The target is molybdopterin converting factor subunit 1 from Alteromonadaceae.

Target sequence: MLKVLFFGQIRERLATDQLSLDIAQLPTPLTVKALCEYLASKGEQWRELITTHSCLIAVNQTMANLDTPINGHDEVAIFPPVTGG

Starting nanobody, numbered sequentially along the chain: QVQLQESGGGLVQAGGSLRLSCAASERSVSDYNIGWFRQAPGREREFLAQILAEGGFKYYAESVKDRTTISRDNAKNTVYLEMNNLNADDTGIYFCAATGDDFTDDESDYAYWGQGTQVTVSS

Predicted structure:
């Protein structure tokens, strides 16, 4: 199961601190970008909070980019965008 | 206020490796996000890596991420920067700094700075 953790205002506004996802039910190939698009498709609030342009995403505790592949036992953390300069 | 002191600099051969230490005092290093920067002569300060207080999440500059590792040892109140495959462009003064901001490469977001440690890479 892929684990997705939410931090900051994302966690607060979604009222959810984590999800467990079956990788078999996710887009192929699975990348950070593909996961974000899947999560954004879950609803209007998800689309508002999770965008490929603004969220900061770590895979297994290291900040990743949109092309980073995701495996079925990975841990993905999603942070709100940086507010400072 | 956290006080930071870098060590581990010096002369290194090209192709070699470096391990820098950022020792914290007056506060626990686990309370801060710690970043590493460097400054080559005549250039602006360059972000290298950050380790977050929360969860130990790590952020690396793209130019060095495949040869750089940041880590934290809370028992020693110290953050480390390891960098492999050094070349002449890695010569400069290396600084650690503390911030409350997550995943920032902007030096203006860092409030507390060490004095820096010189790294010189020779061929």
């Amino acid at each position: 199961m892929l684990k997705v953790l939410f931090f900051g205002q994302i966690r607060e506004r979604l009222a959810t601190d984590q999800l467990s996802l079956d990788i078999a039910q996710l887009p192929t190939p699975l990348t950070v970008k593909a996961l974000c698009e899947y999560l954004a498709s879950k609803g209007e609030q998800w689309r508002e909070l999770i965008t490929t342009h603004s969220c900061l995403i770590a895979v297994n505790q290291t900040m990743a980019n949109l092309d980073t592949p995701i495996n079925g036992h990975d841990e993905v953390a999603i942070f709100p965008p940086v507010t400072g300069g | 206020q956290v006080q930071l002191q870098e060590s581990g600099g010096g002369l290194v051969q090209a192709g070699g490796s470096l391990r820098l230490s950022c020792a914290a005092s007056e506060r626990s290093v686990s309370d801060y996000n710690i970043g590493w920067f460097r400054q080559a002569p005549g250039r602006e300060r360059e972000f290298l890596a950050q380790i977050l207080a929360e969860g130990g999440f790590k952020y690396y500059a793209e130019s060095v991420k495949d040869r750089t590792t940041i880590s934290r040892d809370n028992a020693k109140n110290t953050v480390y920067l390891e960098m492999n495959n050094l070349n002449a462009d890695d010569t400069g003064i290396y600084f650690c700094a503390a911030t409350g901001d997550d995943f920032t490469d902007d030096e203006s977001d860092y409030a507390y700075w060490g004095q820096g440690t010189q790294v010189t890479v020779s061929s």

All structures and outcomes here are model predictions, not experimental measurements.

The first mutant combines F to Y at position 57 in CDR2 with three CDR3 mutations: D to E at 101, D to Y at 102 and F to I at 103. It is a far better predicted binder. Y57 keeps the old ring's contacts with target F7, Q61, A77 and F79, while I103 stays against target L56 and F79. The two aspartates hardly engaged the target, whereas E101 reaches its V82 and Y102 lies on its F79 and P80. Covering more nonpolar surface plausibly helps, but the pose also shifts, and no single mutation can take the credit. This becomes the incumbent.

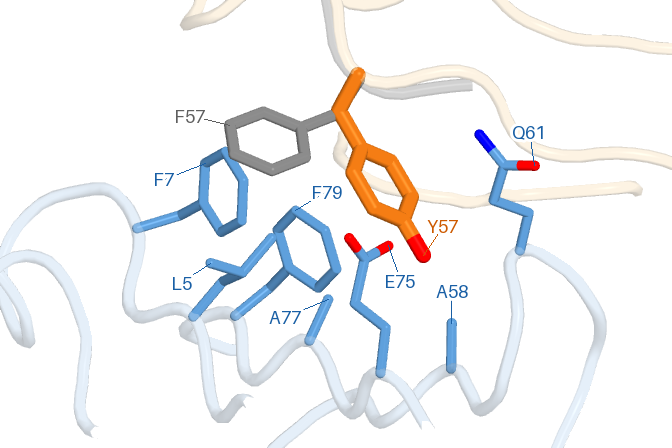
F to Y at 57 near target F7, Q61 and F79, with the old binder laid onto the new pose (old side chain gray, new orange, target blue). Dashes in these pictures mark polar contacts in a single prediction; only those that persist from model to model count as bonds in the text.

Next come Y to W at position 57, Y to S at 59, G to R at 100 and Y to F at 102. The mutant ranks far worse. W57 occupies much the same patch, and R100 finds no lasting partner. In CDR2, S59 touches target Q61 but gives up T62 and M63, while F102 trades target F79 for G8. Those losses may outweigh the hydrogen bonds gained elsewhere.

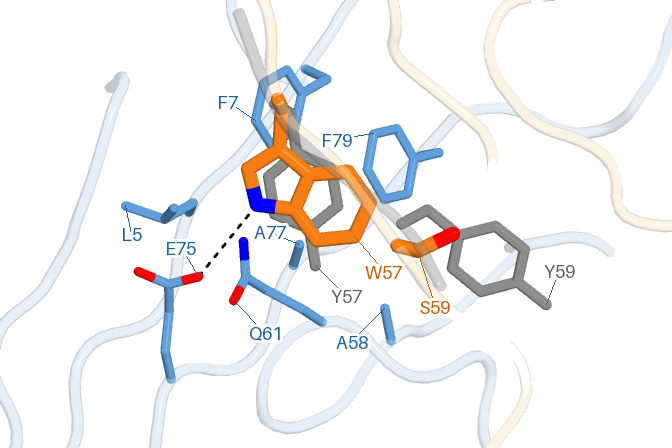
Y to W at 57 and Y to S at 59, with target F7, Q61 and F79.

Y to L at position 59 with Y to T at 102 is predicted to be helpful. L59 covers target T62 and M63 as the tyrosine did, and leucine is a natural partner for methionine. T102 leaves target F79 and P80 for V82, and binder K58 gains a backbone hydrogen bond to target Q61. The pair alone cannot show which mutation helps, and both pass into the new incumbent.

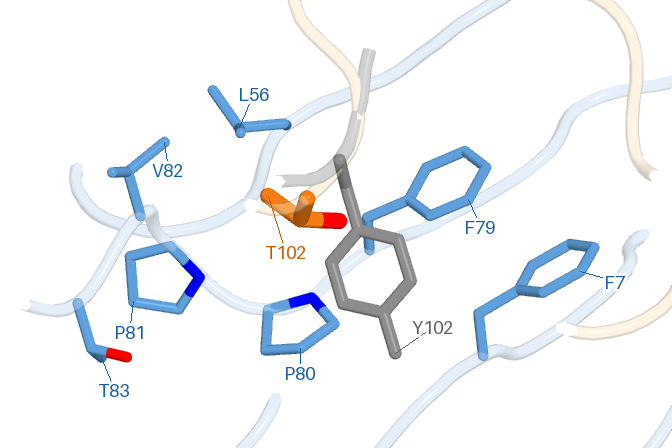
Y to T at 102, with target F79, P80 and V82.

Changing E to G at position 54 and I to V at 103 gives a much poorer predicted binder. E54, in CDR2, rests on target F7, hydrogen-bonds to the G8 backbone and forms a salt bridge with R11. Glycine does none of this. The shorter V103 keeps target L56 and F79 but loses M63, so either mutation could contribute.

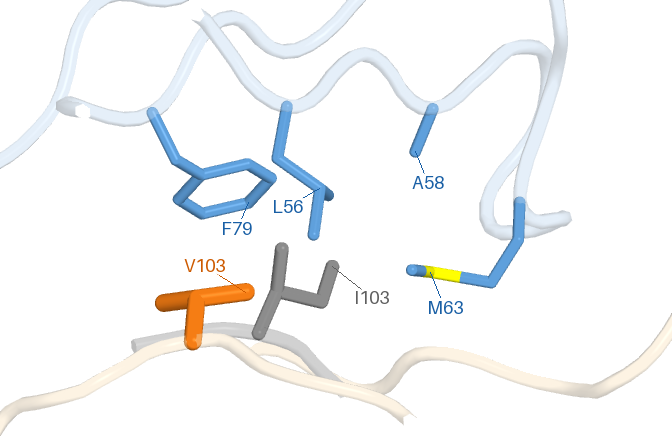
I to V at 103, with target L56, M63 and F79.

With Y to R at position 57, L to D at 59, G to Y at 100 and I to V at 103, the nanobody is far less likely to bind, by the model. It cannot be placed reliably, so there are no new contacts to read. A reasonable suspicion is that charges at 57 and 59 suit poorly the largely nonpolar surface that tyrosine and leucine covered.

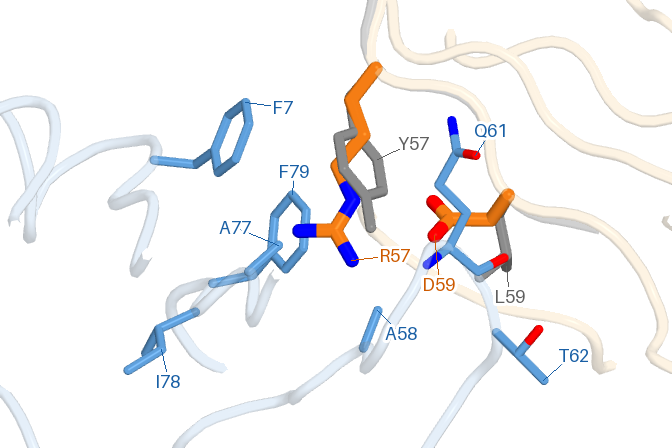
Y to R at 57 and L to D at 59, laid onto the incumbent's pose beside target F7, T62 and F79.

On its own, I to F at position 103 is predicted to destabilize the complex greatly. The ring keeps target L56, M63 and F79 and even adds A58, so the contacts don't explain the drop. Perhaps a branched aliphatic side chain fits this spot better than a flat, bulky one.

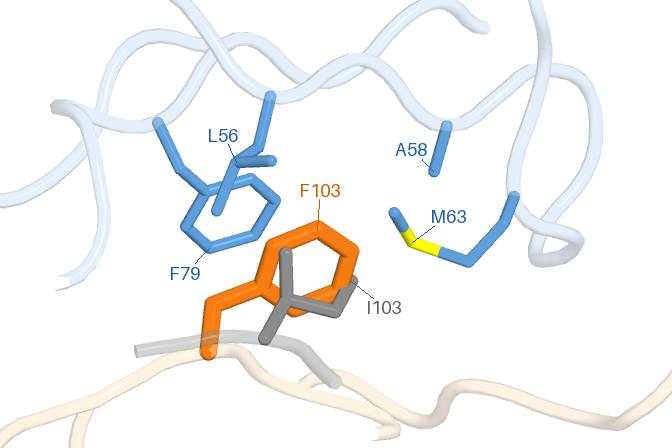
I to F at 103, with target L56, A58, M63 and F79.

Another mutant carries E to V at position 54, L to G at 59, E to Y at 101 and D to E at 105. It ranks far worse, and its pose is too uncertain to interpret. Valine cannot reproduce E54's salt bridge to target R11, and glycine has no side chain to lay on target T62 and M63. Both are plausible costs, though neither is isolated.

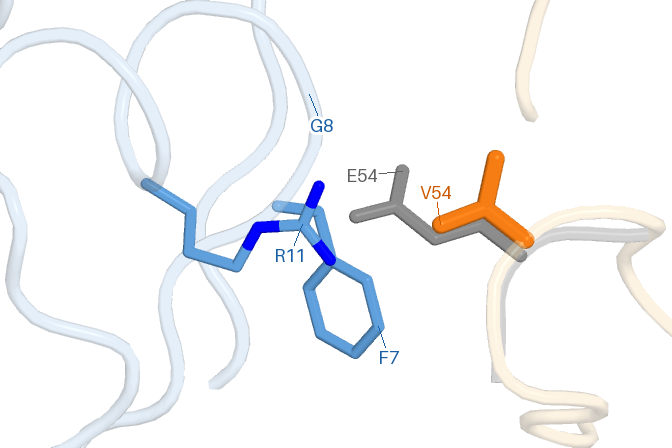
E to V at 54, laid onto the incumbent's pose beside target F7, G8 and R11.

D to I at position 105, in CDR3, is predicted to be very harmful. Both side chains touch target M63, but the surrounding interface rearranges. Despite some new contacts, binder E54, K58 and K65 lose their hydrogen bonds to target G8, Q61 and N60, respectively. The damage therefore looks indirect, perhaps because isoleucine changes how the loop sits.

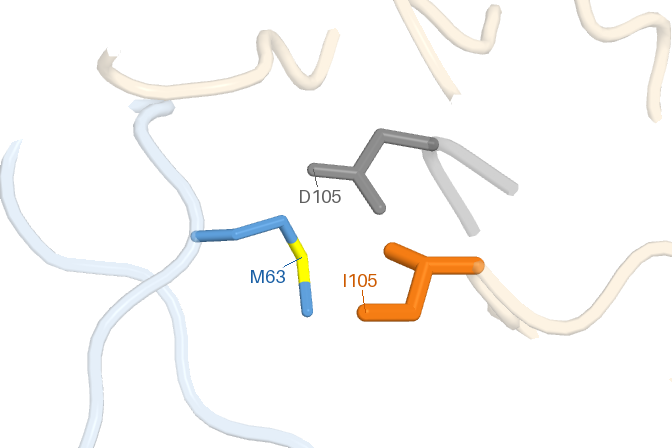
D to I at 105, with target M63.

Mutating Y to H at position 57 makes a far poorer predicted binder, with no trustworthy pose. Tyrosine spans target F7, A58, Q61, A77 and F79, and histidine's smaller, more polar ring probably fills that site badly. As the only mutation, it marks 57 as a sensitive position.

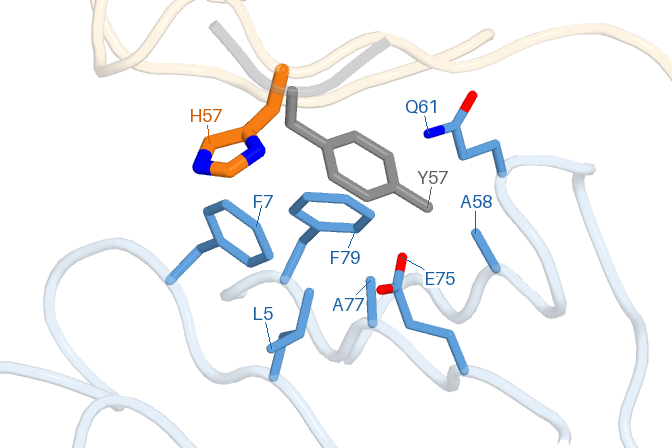
Y to H at 57, with target F7, A58, A77 and F79.

T to L at position 102 together with I to F at 103 ranks far worse. L102 moves from target V82 to P80, and F103 retains only target F79, losing L56 and M63. Binder E54 also comes away from target F7 and G8. Since F103 fared badly alone, there is no need to blame the leucine.

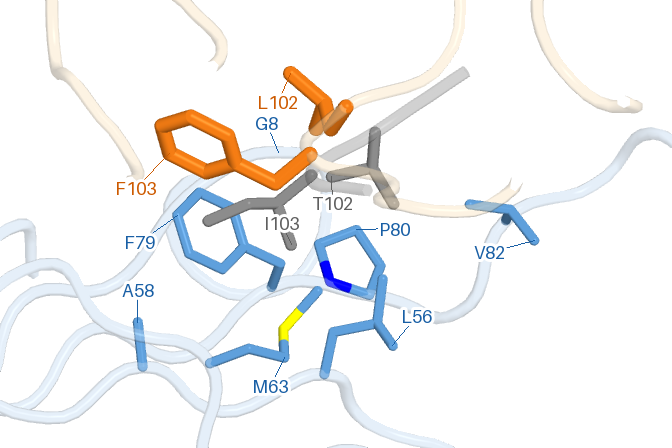
T to L at 102 and I to F at 103, with target L56, F79 and P80.

The pair E to D at position 101 and T to N at 102 is predicted to destabilize the complex substantially. N102 still meets target V82, but the shorter D101 no longer does. Binder L52 loses target F79, and E54 loses target F7 and G8. Even conservative mutations in CDR3 can apparently unsettle CDR2.

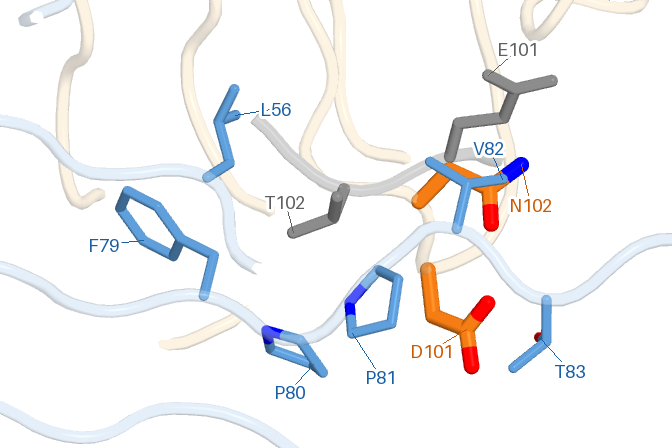
E to D at 101 and T to N at 102, with target P80, V82 and T83.

T to Y at position 102 yields a better predicted binder and becomes the incumbent. Threonine touched just target V82, whereas tyrosine spreads across F79, P80 and V82, and its neighbor I103 gains target I57 and A58. Aromatic rings sit well against proline and phenylalanine, which likely explains the gain. This design differs from the first mutant only by L59, so the earlier improvement evidently came from the leucine, in spite of T102.

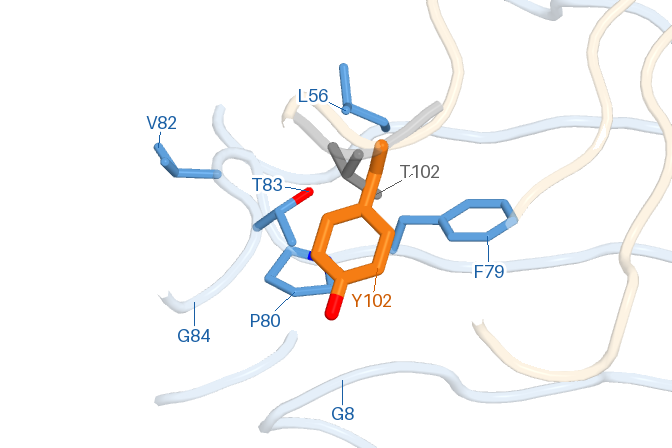
T to Y at 102, with target F79, P80 and V82.

D to S at position 105 is predicted to be harmless, ranking about the same, and the incumbent keeps its aspartate. Serine drops the contact with target M63, so neither that contact nor the charge seems essential. The trouble with I105 was more likely what isoleucine introduced than what it replaced.

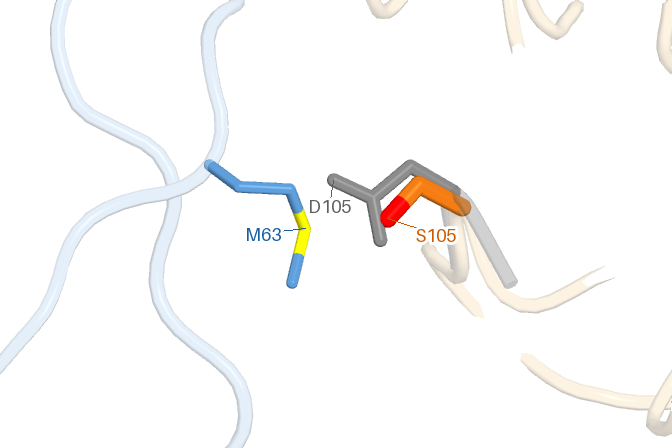
D to S at 105, with target M63.

In CDR2, L to F at position 52 plus Y to F at 57 leaves the nanobody much less likely to bind, by the model. Both positions keep their partners, but binder K58 loses its backbone hydrogen bond to target Q61, and I103 slips off target I57. Extra bulk at 52 or the missing hydroxyl at 57 could be responsible, and the contacts don't settle which.

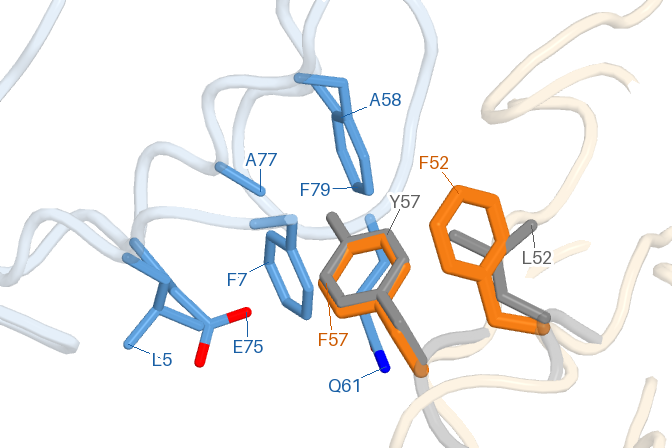
L to F at 52 and Y to F at 57, with target F7, Q61 and F79.

Combining Y to T at position 102 with T to N at 104 is predicted to be very harmful. The ring's broad contact with target F79, P80 and V82 gives way to glancing ones, and I103 loses target I57 and A58. Residue 104 only grazes the target, at M63 before and V82 after. This fits the preference for Y102, though N104 may add its own cost.

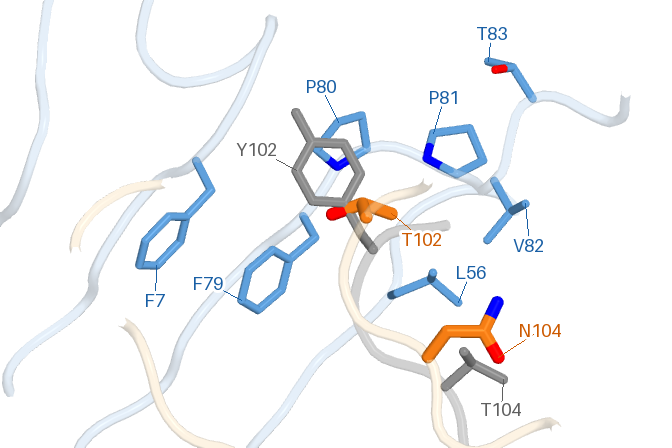
Y to T at 102 and T to N at 104, with target F79, P80 and V82.

Y to E at position 57 ranks far worse. Of the tyrosine's partners, glutamate keeps only target F7, and it brings a negative charge close to target E75. Binder K58's backbone hydrogen bond to target Q61 also goes. Lost packing and repulsion probably act together.

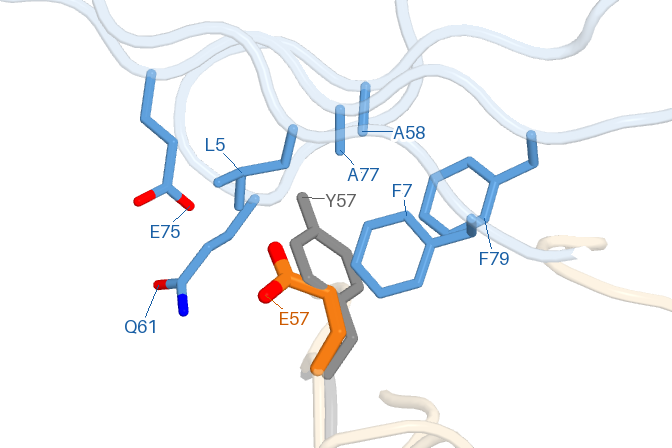
Y to E at 57, with target F7, Q61 and E75.

The best design overall carries Y57, L59, E101, Y102 and I103. It is a far better predicted binder than the starting nanobody, and its interface is modelled with confidence.

Its sequence: QVQLQESGGGLVQAGGSLRLSCAASERSVSDYNIGWFRQAPGREREFLAQILAEGGYKLYAESVKDRTTISRDNAKNTVYLEMNNLNADDTGIYFCAATGEYITDDESDYAYWGQGTQVTVSS

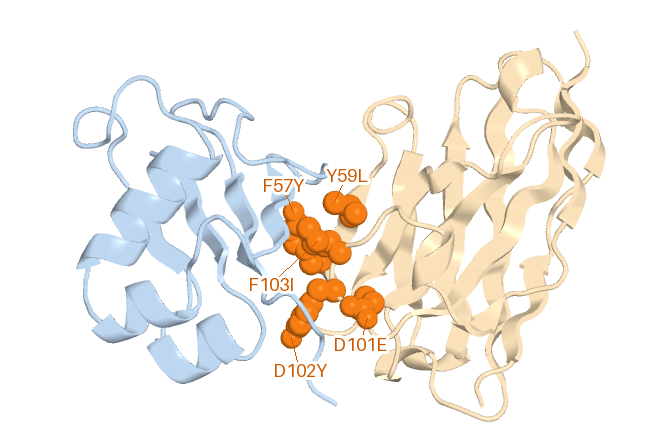
The final complex, with the target pale blue, the binder pale orange and side chains that differ from the start as orange spheres.

The predictions favor a binder that surrounds target F79 with well-fitted nonpolar side chains from CDR2 and CDR3. That means tyrosine at 57 over target F7, A77 and F79, tyrosine at 102 over target F79, P80 and V82, isoleucine at 103 against target L56, and leucine at 59 on target T62 and M63. Leucine at 52 and glutamates at 54 and 101 look worth keeping, although none was varied alone. So do the polar links from binder E54 to target G8 and R11, and from the backbones of binder K58 and Y60 to target Q61.

The predictions disfavor histidine or glutamate at 57, phenylalanine at 103, and isoleucine at 105, where a small polar residue such as aspartate or serine serves. At this largely hydrophobic site, shape appears to matter more than added bulk.